Researcher: The target is an integrase from Flavobacteriaceae, possibly a single domain: MKWSQALKDYTFYLKIERGLSQNSINSYVLDVEKLISFLEEKDINETAISITDETIREFIYNTSKHINERSQSRLISGLRSFFNYLVFEDYRPDNPLELIESPKIGRKLPDTLSEEEIDNLIKAIDLSKPEGERNRAC

The starting design is a 63-residue minibinder: PPPRRRRHLFFMVLYIVRQIRANGGRNAERLARQYLDDDFMKSFINDEDRDLVFRAVMAALAQ

This is the structural model for those sequences.
């Protein structure tokens, strides 16, 4: 999976599923773009799926020279959210920031929309047009 | 459709309905078409699924 496709899928999740403001979406996407720019600058050919915790540590070390602890913590949280999304979608088996101190808050996505709510909306879609499963002429 | 595609359709309907209601519910058909004709939205669904989302949006707003 290319970084551009991973970001596109993440943007859909943030915007359409989570309903975040454009400012919040821009902030989350920018965090991932900083990582991508670092990989390009260092000629590292890792993808969103293959990137290792070693490469993540190198990135964090590099940024720690230029930003304060508060900004670094926010950057780490933003990246953890992105990789938690990839794990949630089964794009990869693990979060490469797991060995870096991780707040628990990023592990539940989505938190309020249940399978039942999804099924109910899908059923509402079916009822808005003639249902084909119950012996109707197609 | 596959589980991820079904989830995308569900959230597209929900998102578009919310946007149209937040805008007072006016011009619902035009706005629904606008949201679905956006290049970003089109890249996640085929033409058949787009028509399904449109119909679901219009049905939800007709209540």
């Amino acid at each position: 999976m290319k970084w551009s496709q991973a970001l596109k899928d993440y943007t859909f999740y943030l915007k359409i599923e989570r309903g975040l403001s454009q400012n919040s979406i821009n902030s989350y996407v920018l965090d991932v773009e900083k990582l991508i720019s670092f990989l390009e600058e260092k000629d590292i050919n890792e993808t969103a799926i293959s990137i290792t915790d070693e490469t993540i540590r190198e990135f964090i070390y590099n940024t720690s020279k230029h930003i304060n602890e508060r900004s670094q913590s926010r950057l780490i949280s933003g990246l953890r959210s992105f990789f938690n999304y990839l794990v949630f979608e089964d794009y990869r088996p693990d979060n490469p920031l797991e060995l870096i101190e991780s707040p628990k808050i990023g592990r539940k996505l989505p938190d309020t929309l249940s399978e039942e709510e999804i099924d109910n909306l899908i059923k509402a879609i079916d009822l808005s047009k003639p249902e084909g499963e119950r012996n109707r002429a197609c | 459709p596959p589980p991820r595609r079904r989830r995308h359709l569900f959230f597209m309907v929900l998102y578009i309905v919310r946007q149209i209601r937040a805008n007072g519910g006016r011009n619902a058909e035009r706005l629904a078409r606008q949201y679905l004709d956006d290049d970003f939205m089109k890249s996640f669904i085929n033409d058949e699924d787009r028509d399904l989302v449109f119909r679901a949006v219009m049905a939800a707003l007709a209540q």

Where does it sit?

Modeller: All structures and binding outcomes here are computed predictions, not measurements. Binder helices 1 and 3 meet a largely helical site, where the target's hydrophobic Phe12 and Ile16 lie among charged Lys8, Asp9, Lys15, Glu17 and Glu89. Helices 1 and 4 also reach hydrophobic target residues from Leu113 to Ile125.

Researcher: What do Arg7→Lys, Leu14→Phe and Phe40→Trp do to the binder?

Modeller: The variant comes out behind in the prediction, so the start remains the incumbent, the best design so far. In helix 1, Lys7 keeps arginine's salt bridge to target Glu89 but loses Glu17 and Phe88, perhaps because lysine lacks the broad guanidinium group. Binder Phe14 meets target Leu113, whereas leucine grazed Leu121. In helix 3, Trp40 extends beyond target Thr11 and Phe12 to Lys15 and Ile16, and the binder shifts.

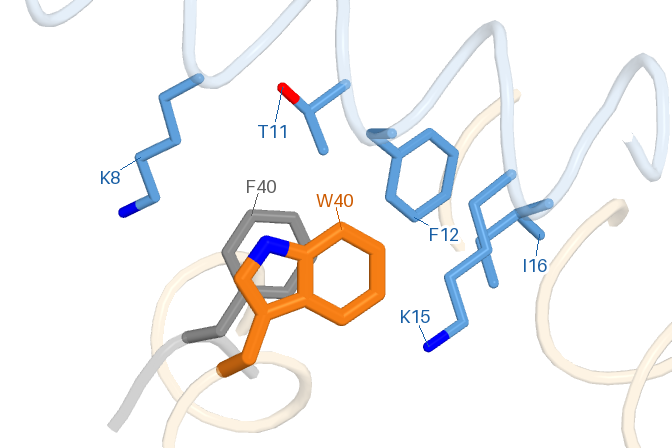
Phe40→Trp, with the old side chain gray, the new one orange, and target Lys8, Thr11, Phe12, Lys15 and Ile16 blue. These views use one predicted model apiece and draw its polar contacts as dashes; some don't hold up in repeat predictions, and the text doesn't count them.

Researcher: What about Arg4→Ile, Phe40→Tyr and Ala59→Gly?

Modeller: They are predicted to destabilize the complex greatly. No reliable placement emerges, so I can only reason from the old contacts. Binder Arg4 forms a salt bridge with target Glu89 and hydrogen bonds to its backbone and to Tyr91, which isoleucine's side chain cannot do. The added hydroxyl at position 40 or a helix-loosening glycine could also contribute.

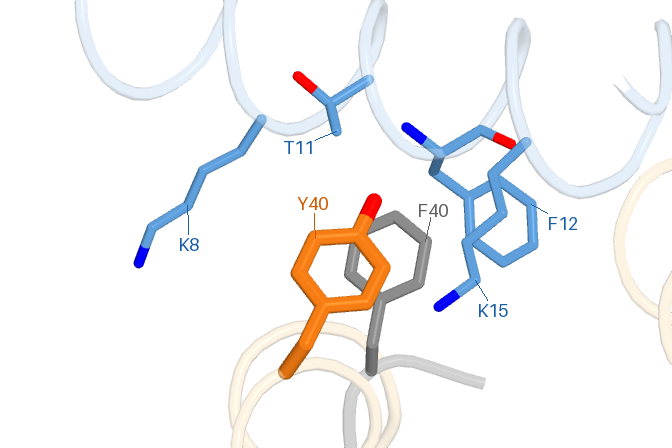
Phe40→Tyr beside target Lys8, Thr11, Phe12 and Lys15.

Researcher: And His8→Asn, Met12→Leu and Ser43→Asn?

Modeller: That set is predicted to be very damaging, leaving the binder's position uncertain. In the incumbent, His8 and Met12 rest against target Phe12, while Ser43 hydrogen bonds to target Lys8. Reshaping them together may spoil that fit.

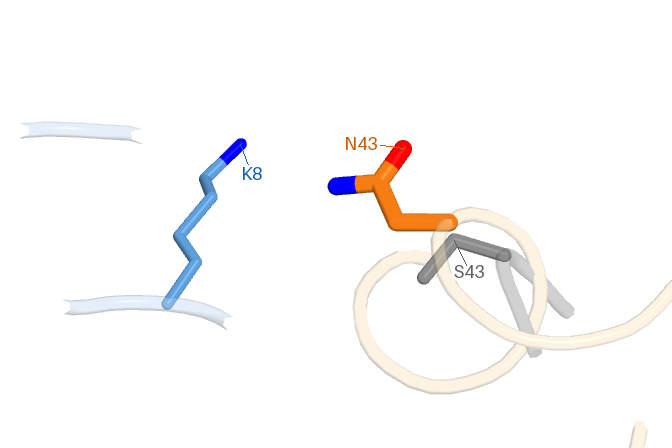
Ser43→Asn beside target Lys8.

Researcher: How do Arg6→Ile, Tyr15→Glu and Ala56→Trp fare?

Modeller: They come out far behind in the prediction, with no dependable arrangement. Binder Arg6 has no lasting contact, but Tyr15 lies against target Lys15 and Ile16, and Ala56 against target Ile125. Glutamate may replace the ring's packing poorly, even beside a lysine, and tryptophan may crowd helix 4.

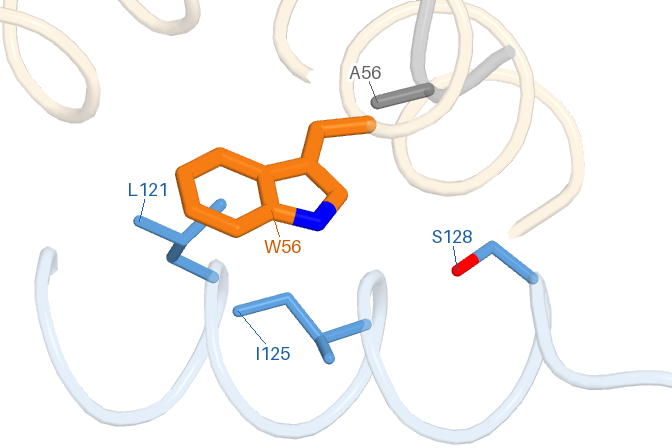
Ala56→Trp beside target Leu121, Ile125 and Ser128.

Researcher: What happens with His8→Tyr and Phe11→His?

Modeller: The pair is predicted to destabilize the complex. Binder Tyr8 still touches target Phe12, but His11 keeps only target Glu17, giving up phenylalanine's contacts with Ile16 and Leu113. The binder moves, its Phe10 leaving target Leu121 and its Ala56 leaving Ile125. Reduced hydrophobic contact may explain this, though neither change is isolated.

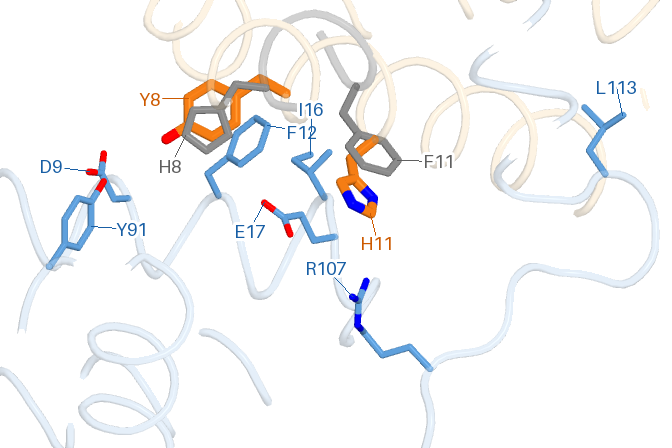
His8→Tyr and Phe11→His with target Phe12, Ile16, Glu17 and Leu113.

Researcher: And Tyr15→Lys with Phe44→Gln?

Modeller: This variant falls far behind in the prediction and cannot be placed reliably. The new lysine would bring positive charge near the target's own Lys15. Meanwhile, helix 3 loses the ring that lies along target Lys8, Asp9 and Phe12. Either could be costly.

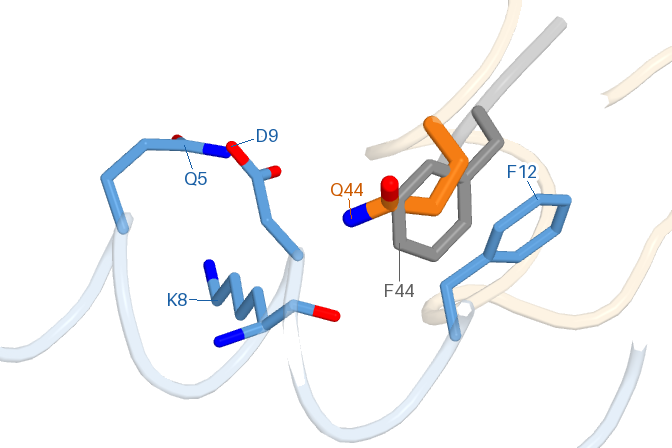
Phe44→Gln beside target Gln5, Lys8, Asp9 and Phe12.

Researcher: What of Phe10→Val, Phe40→Met and Phe44→Gly?

Modeller: They are predicted to be severely damaging, and the new contacts are unresolved. Binder Phe10 normally meets target Leu113, Ile118 and Leu121, while binder Phe40 and Phe44 both touch target Phe12. Removing these rings probably strips away packing, and glycine may also weaken helix 3.

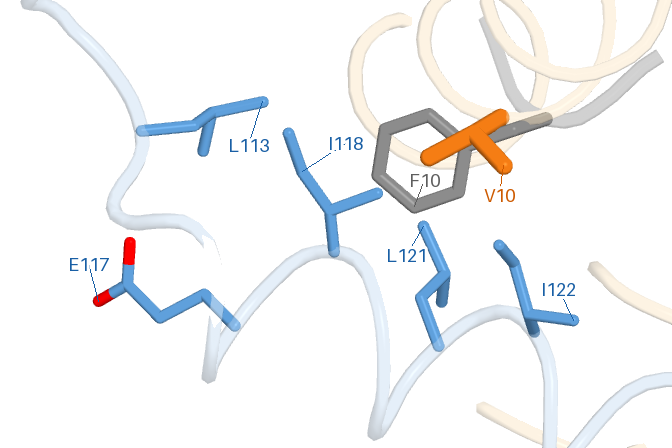
Phe10→Val near target Leu113, Ile118 and Leu121.

Researcher: How about Arg7→His, Phe10→Met and Phe11→Leu?

Modeller: These helix 1 changes are predicted to destabilize the complex strongly, with no clear binding geometry. Histidine is shorter than arginine and mostly neutral, so it probably cannot sustain the salt bridges to target Glu17 and Glu89. The other replacements stay hydrophobic but may fit differently around target Leu113.

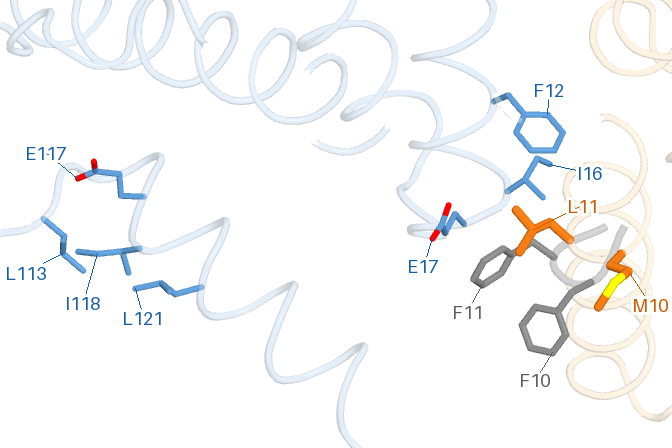
Phe10→Met and Phe11→Leu with target Ile16, Glu17, Leu113, Ile118 and Leu121.

Researcher: And Phe10→Tyr with Tyr15→Asp?

Modeller: The prediction puts them far behind, without a trustworthy placement, so the start is still the incumbent. One change brings a hydroxyl to a hydrophobic patch, and the other puts a short acid where a ring covered target Lys15 and Ile16. Burying either polar group could carry a penalty.

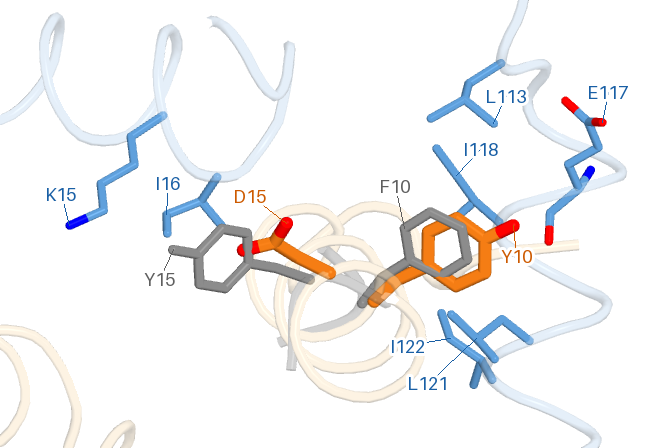
Phe10→Tyr and Tyr15→Asp laid onto the earlier pose, with target Lys15, Ile16, Leu113, Ile118 and Leu121.

Researcher: What do Phe11→His, Phe40→Leu and Phe44→His do?

Modeller: They are predicted to stabilize the complex, and this variant becomes the incumbent. Binder His44 keeps a ring against target Lys8 and Phe12 and hydrogen bonds to Asp9, which phenylalanine could only touch. Binder Leu40 retains target Thr11 and Phe12 and reaches Lys8. Binder His11 loses target Leu113 but this time holds Ile16 as well as Glu17.

As the binder resettles, its His8 gains a hydrogen bond to target Glu17, while its Ser43, Phe10 and Ala56 let go of target Lys8, Leu121 and Ile125, respectively. Better polar pairing may outweigh those losses. Phe11→His also appeared in a variant that fell behind, so the accompanying changes seem to matter.

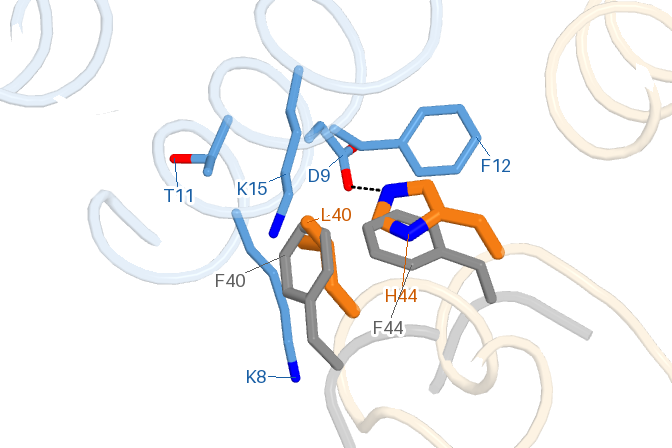
Phe40→Leu and Phe44→His with target Lys8, Asp9, Thr11 and Phe12.

Researcher: From there, what about His8→Tyr, Leu9→Arg and Met41→Ile?

Modeller: The variant comes out ahead in the prediction, and all three changes carry forward. Binder Tyr8 stays against target Phe12 but drops histidine's hydrogen bond to Glu17. Binder Ile41 meets target Ile16 as methionine did, and position 9 has no persistent contact before or after. The contacts do not explain the gain.

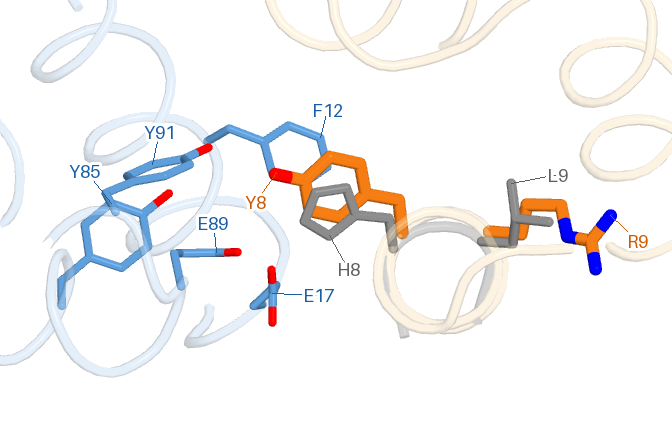
His8→Tyr and Leu9→Arg with target Phe12, Glu17, Tyr85, Glu89 and Tyr91.

Researcher: And Tyr8→Leu with Tyr15→Glu?

Modeller: That pair is predicted to be highly damaging, with no settled position for the binder. Helix 1 gives up the rings that meet target Phe12, Lys15 and Ile16, so lost aromatic packing is a plausible cause.

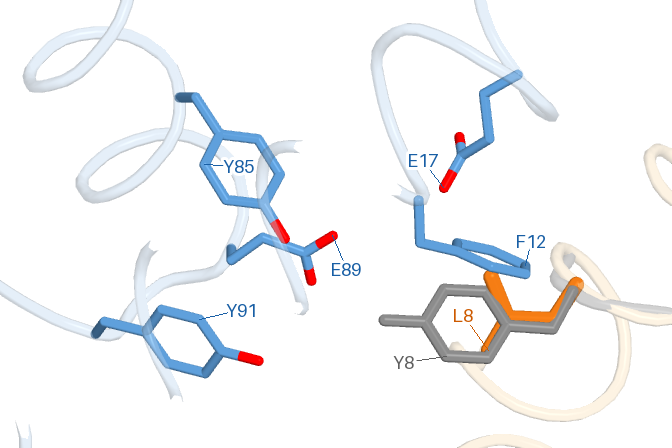
Tyr8→Leu laid onto the earlier pose, near target Phe12, Glu17 and Tyr91.

Researcher: How do Arg7→Ser, Tyr15→Phe and Leu40→Phe compare?

Modeller: They land far behind the incumbent in the prediction, and the interface is undefined. Serine cannot form the salt bridges to target Glu17 and Glu89. That looks the likeliest cause, since binder position 15 keeps its ring and position 40 regains its original residue, but those changes cannot be cleared.

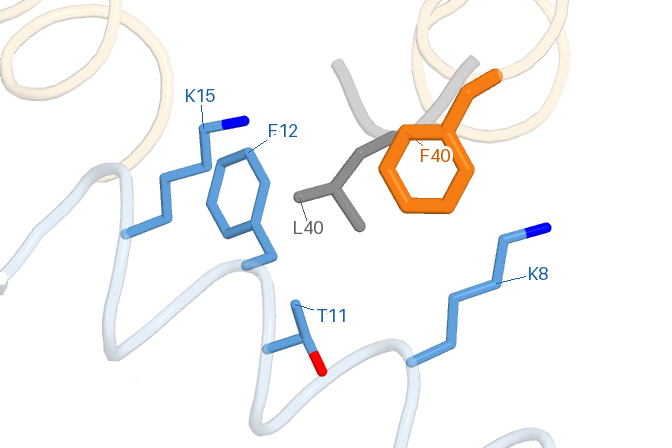
Leu40→Phe laid onto the earlier pose, beside target Lys8, Thr11, Phe12 and Lys15.

Researcher: What about Arg4→Lys, Tyr15→Phe and His44→Asp?

Modeller: Together they are predicted to destabilize the complex severely, leaving no credible placement. Aspartate would put a negative charge where histidine hydrogen bonds to target Asp9, inviting repulsion. Lysine may not reproduce arginine's hold on target Glu89 and Tyr91. The effect of losing binder Tyr15's hydroxyl remains unknown.

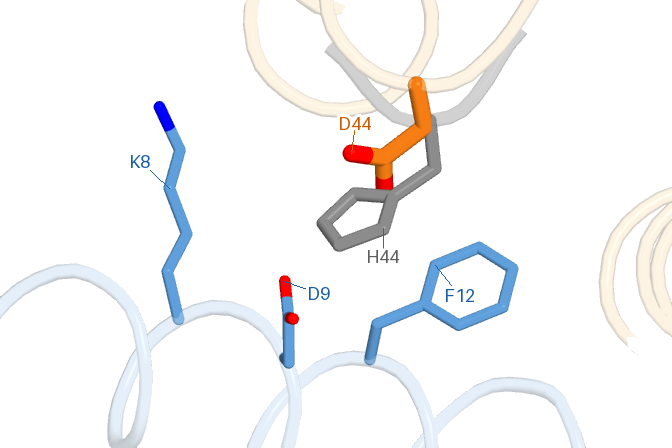
His44→Asp laid onto the earlier pose, beside target Lys8, Asp9 and Phe12.

Researcher: And Arg7→Glu with Leu40→Lys?

Modeller: The combination is predicted to be very damaging, and its geometry is unreliable. Binder Glu7 would face the target's acidic Glu17 and Glu89, probably turning attraction into repulsion. Binder Lys40 would add charge where leucine sits against target Thr11 and Phe12. The incumbent stays.

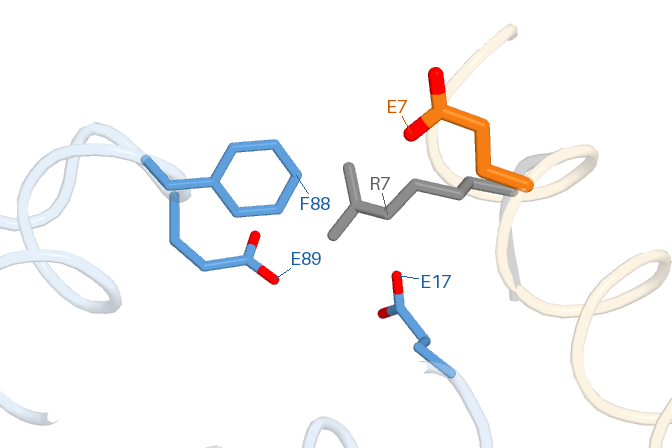
Arg7→Glu laid onto the earlier pose, with target Glu17, Phe88 and Glu89.

Researcher: What happens with Met12→Ala and Val17→Ala?

Modeller: They are predicted to be advantageous, and both are kept. Binder Met12 lay against target Phe12, whereas Ala12 only brushes target Ile16. Binder position 17 makes no consistent contact either way. The pose changes, so smaller side chains may let helix 1 seat differently, but the contacts alone do not account for the result.

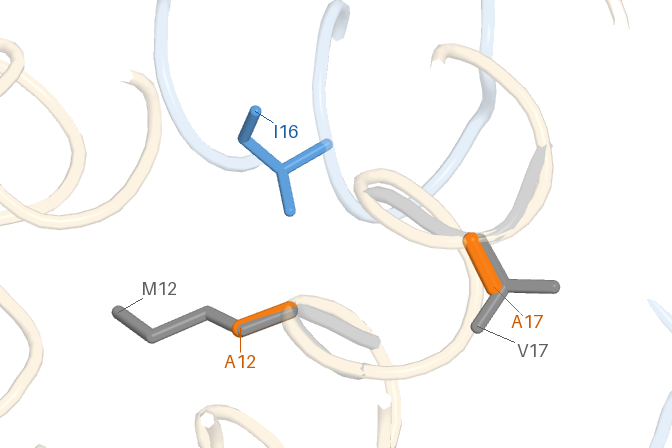
Met12→Ala and Val17→Ala with target Ile16, the old binder laid onto the new pose.

Researcher: Which design is best overall?

Modeller: This incumbent, which comes out far ahead of the start in the prediction and has a confidently modelled interface. It carries His8→Tyr, Leu9→Arg, Phe11→His, Met12→Ala, Val17→Ala, Phe40→Leu, Met41→Ile and Phe44→His.

Its sequence is: PPPRRRRYRFHAVLYIARQIRANGGRNAERLARQYLDDDLIKSHINDEDRDLVFRAVMAALAQ

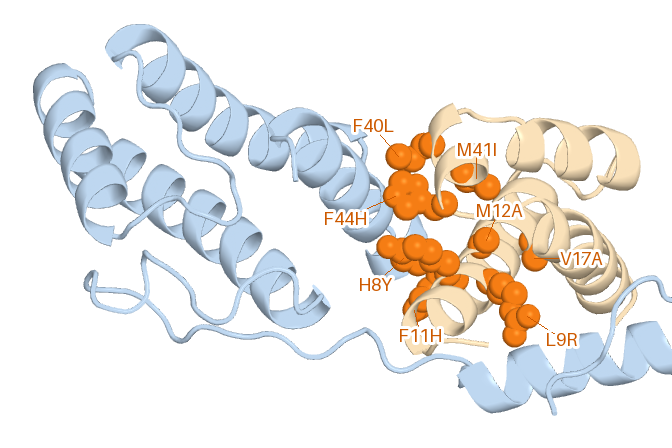
The final complex, with the target pale blue, the binder pale orange and side chains that differ from the start as orange spheres.

Researcher: So what does this target want from a binder?

Modeller: On helix 1, the predictions favor Arg4 for target Glu89 and Tyr91, and Arg7 for target Glu17, Phe88 and Glu89. Rings follow along that helix: Tyr8 against target Phe12, His11 against target Ile16 and Glu17, and Tyr15 against target Lys15 and Ile16. Small residues at binder positions 12 and 17 are favored as a pair.

On helix 3, they favor aliphatic Leu40 over target Thr11 and Phe12, Ile41 against target Ile16, and a polar ring, His44, that both packs and hydrogen bonds to target Asp9.

They argue against replacing Arg4 or Arg7, putting charge at binder positions 15 or 40, and removing the rings at 8 or 44. Every variant altering binder Phe10 also falls far behind, although it is not among the final interface's main contacts. Because changes always come in groups, each single-position preference is an inference.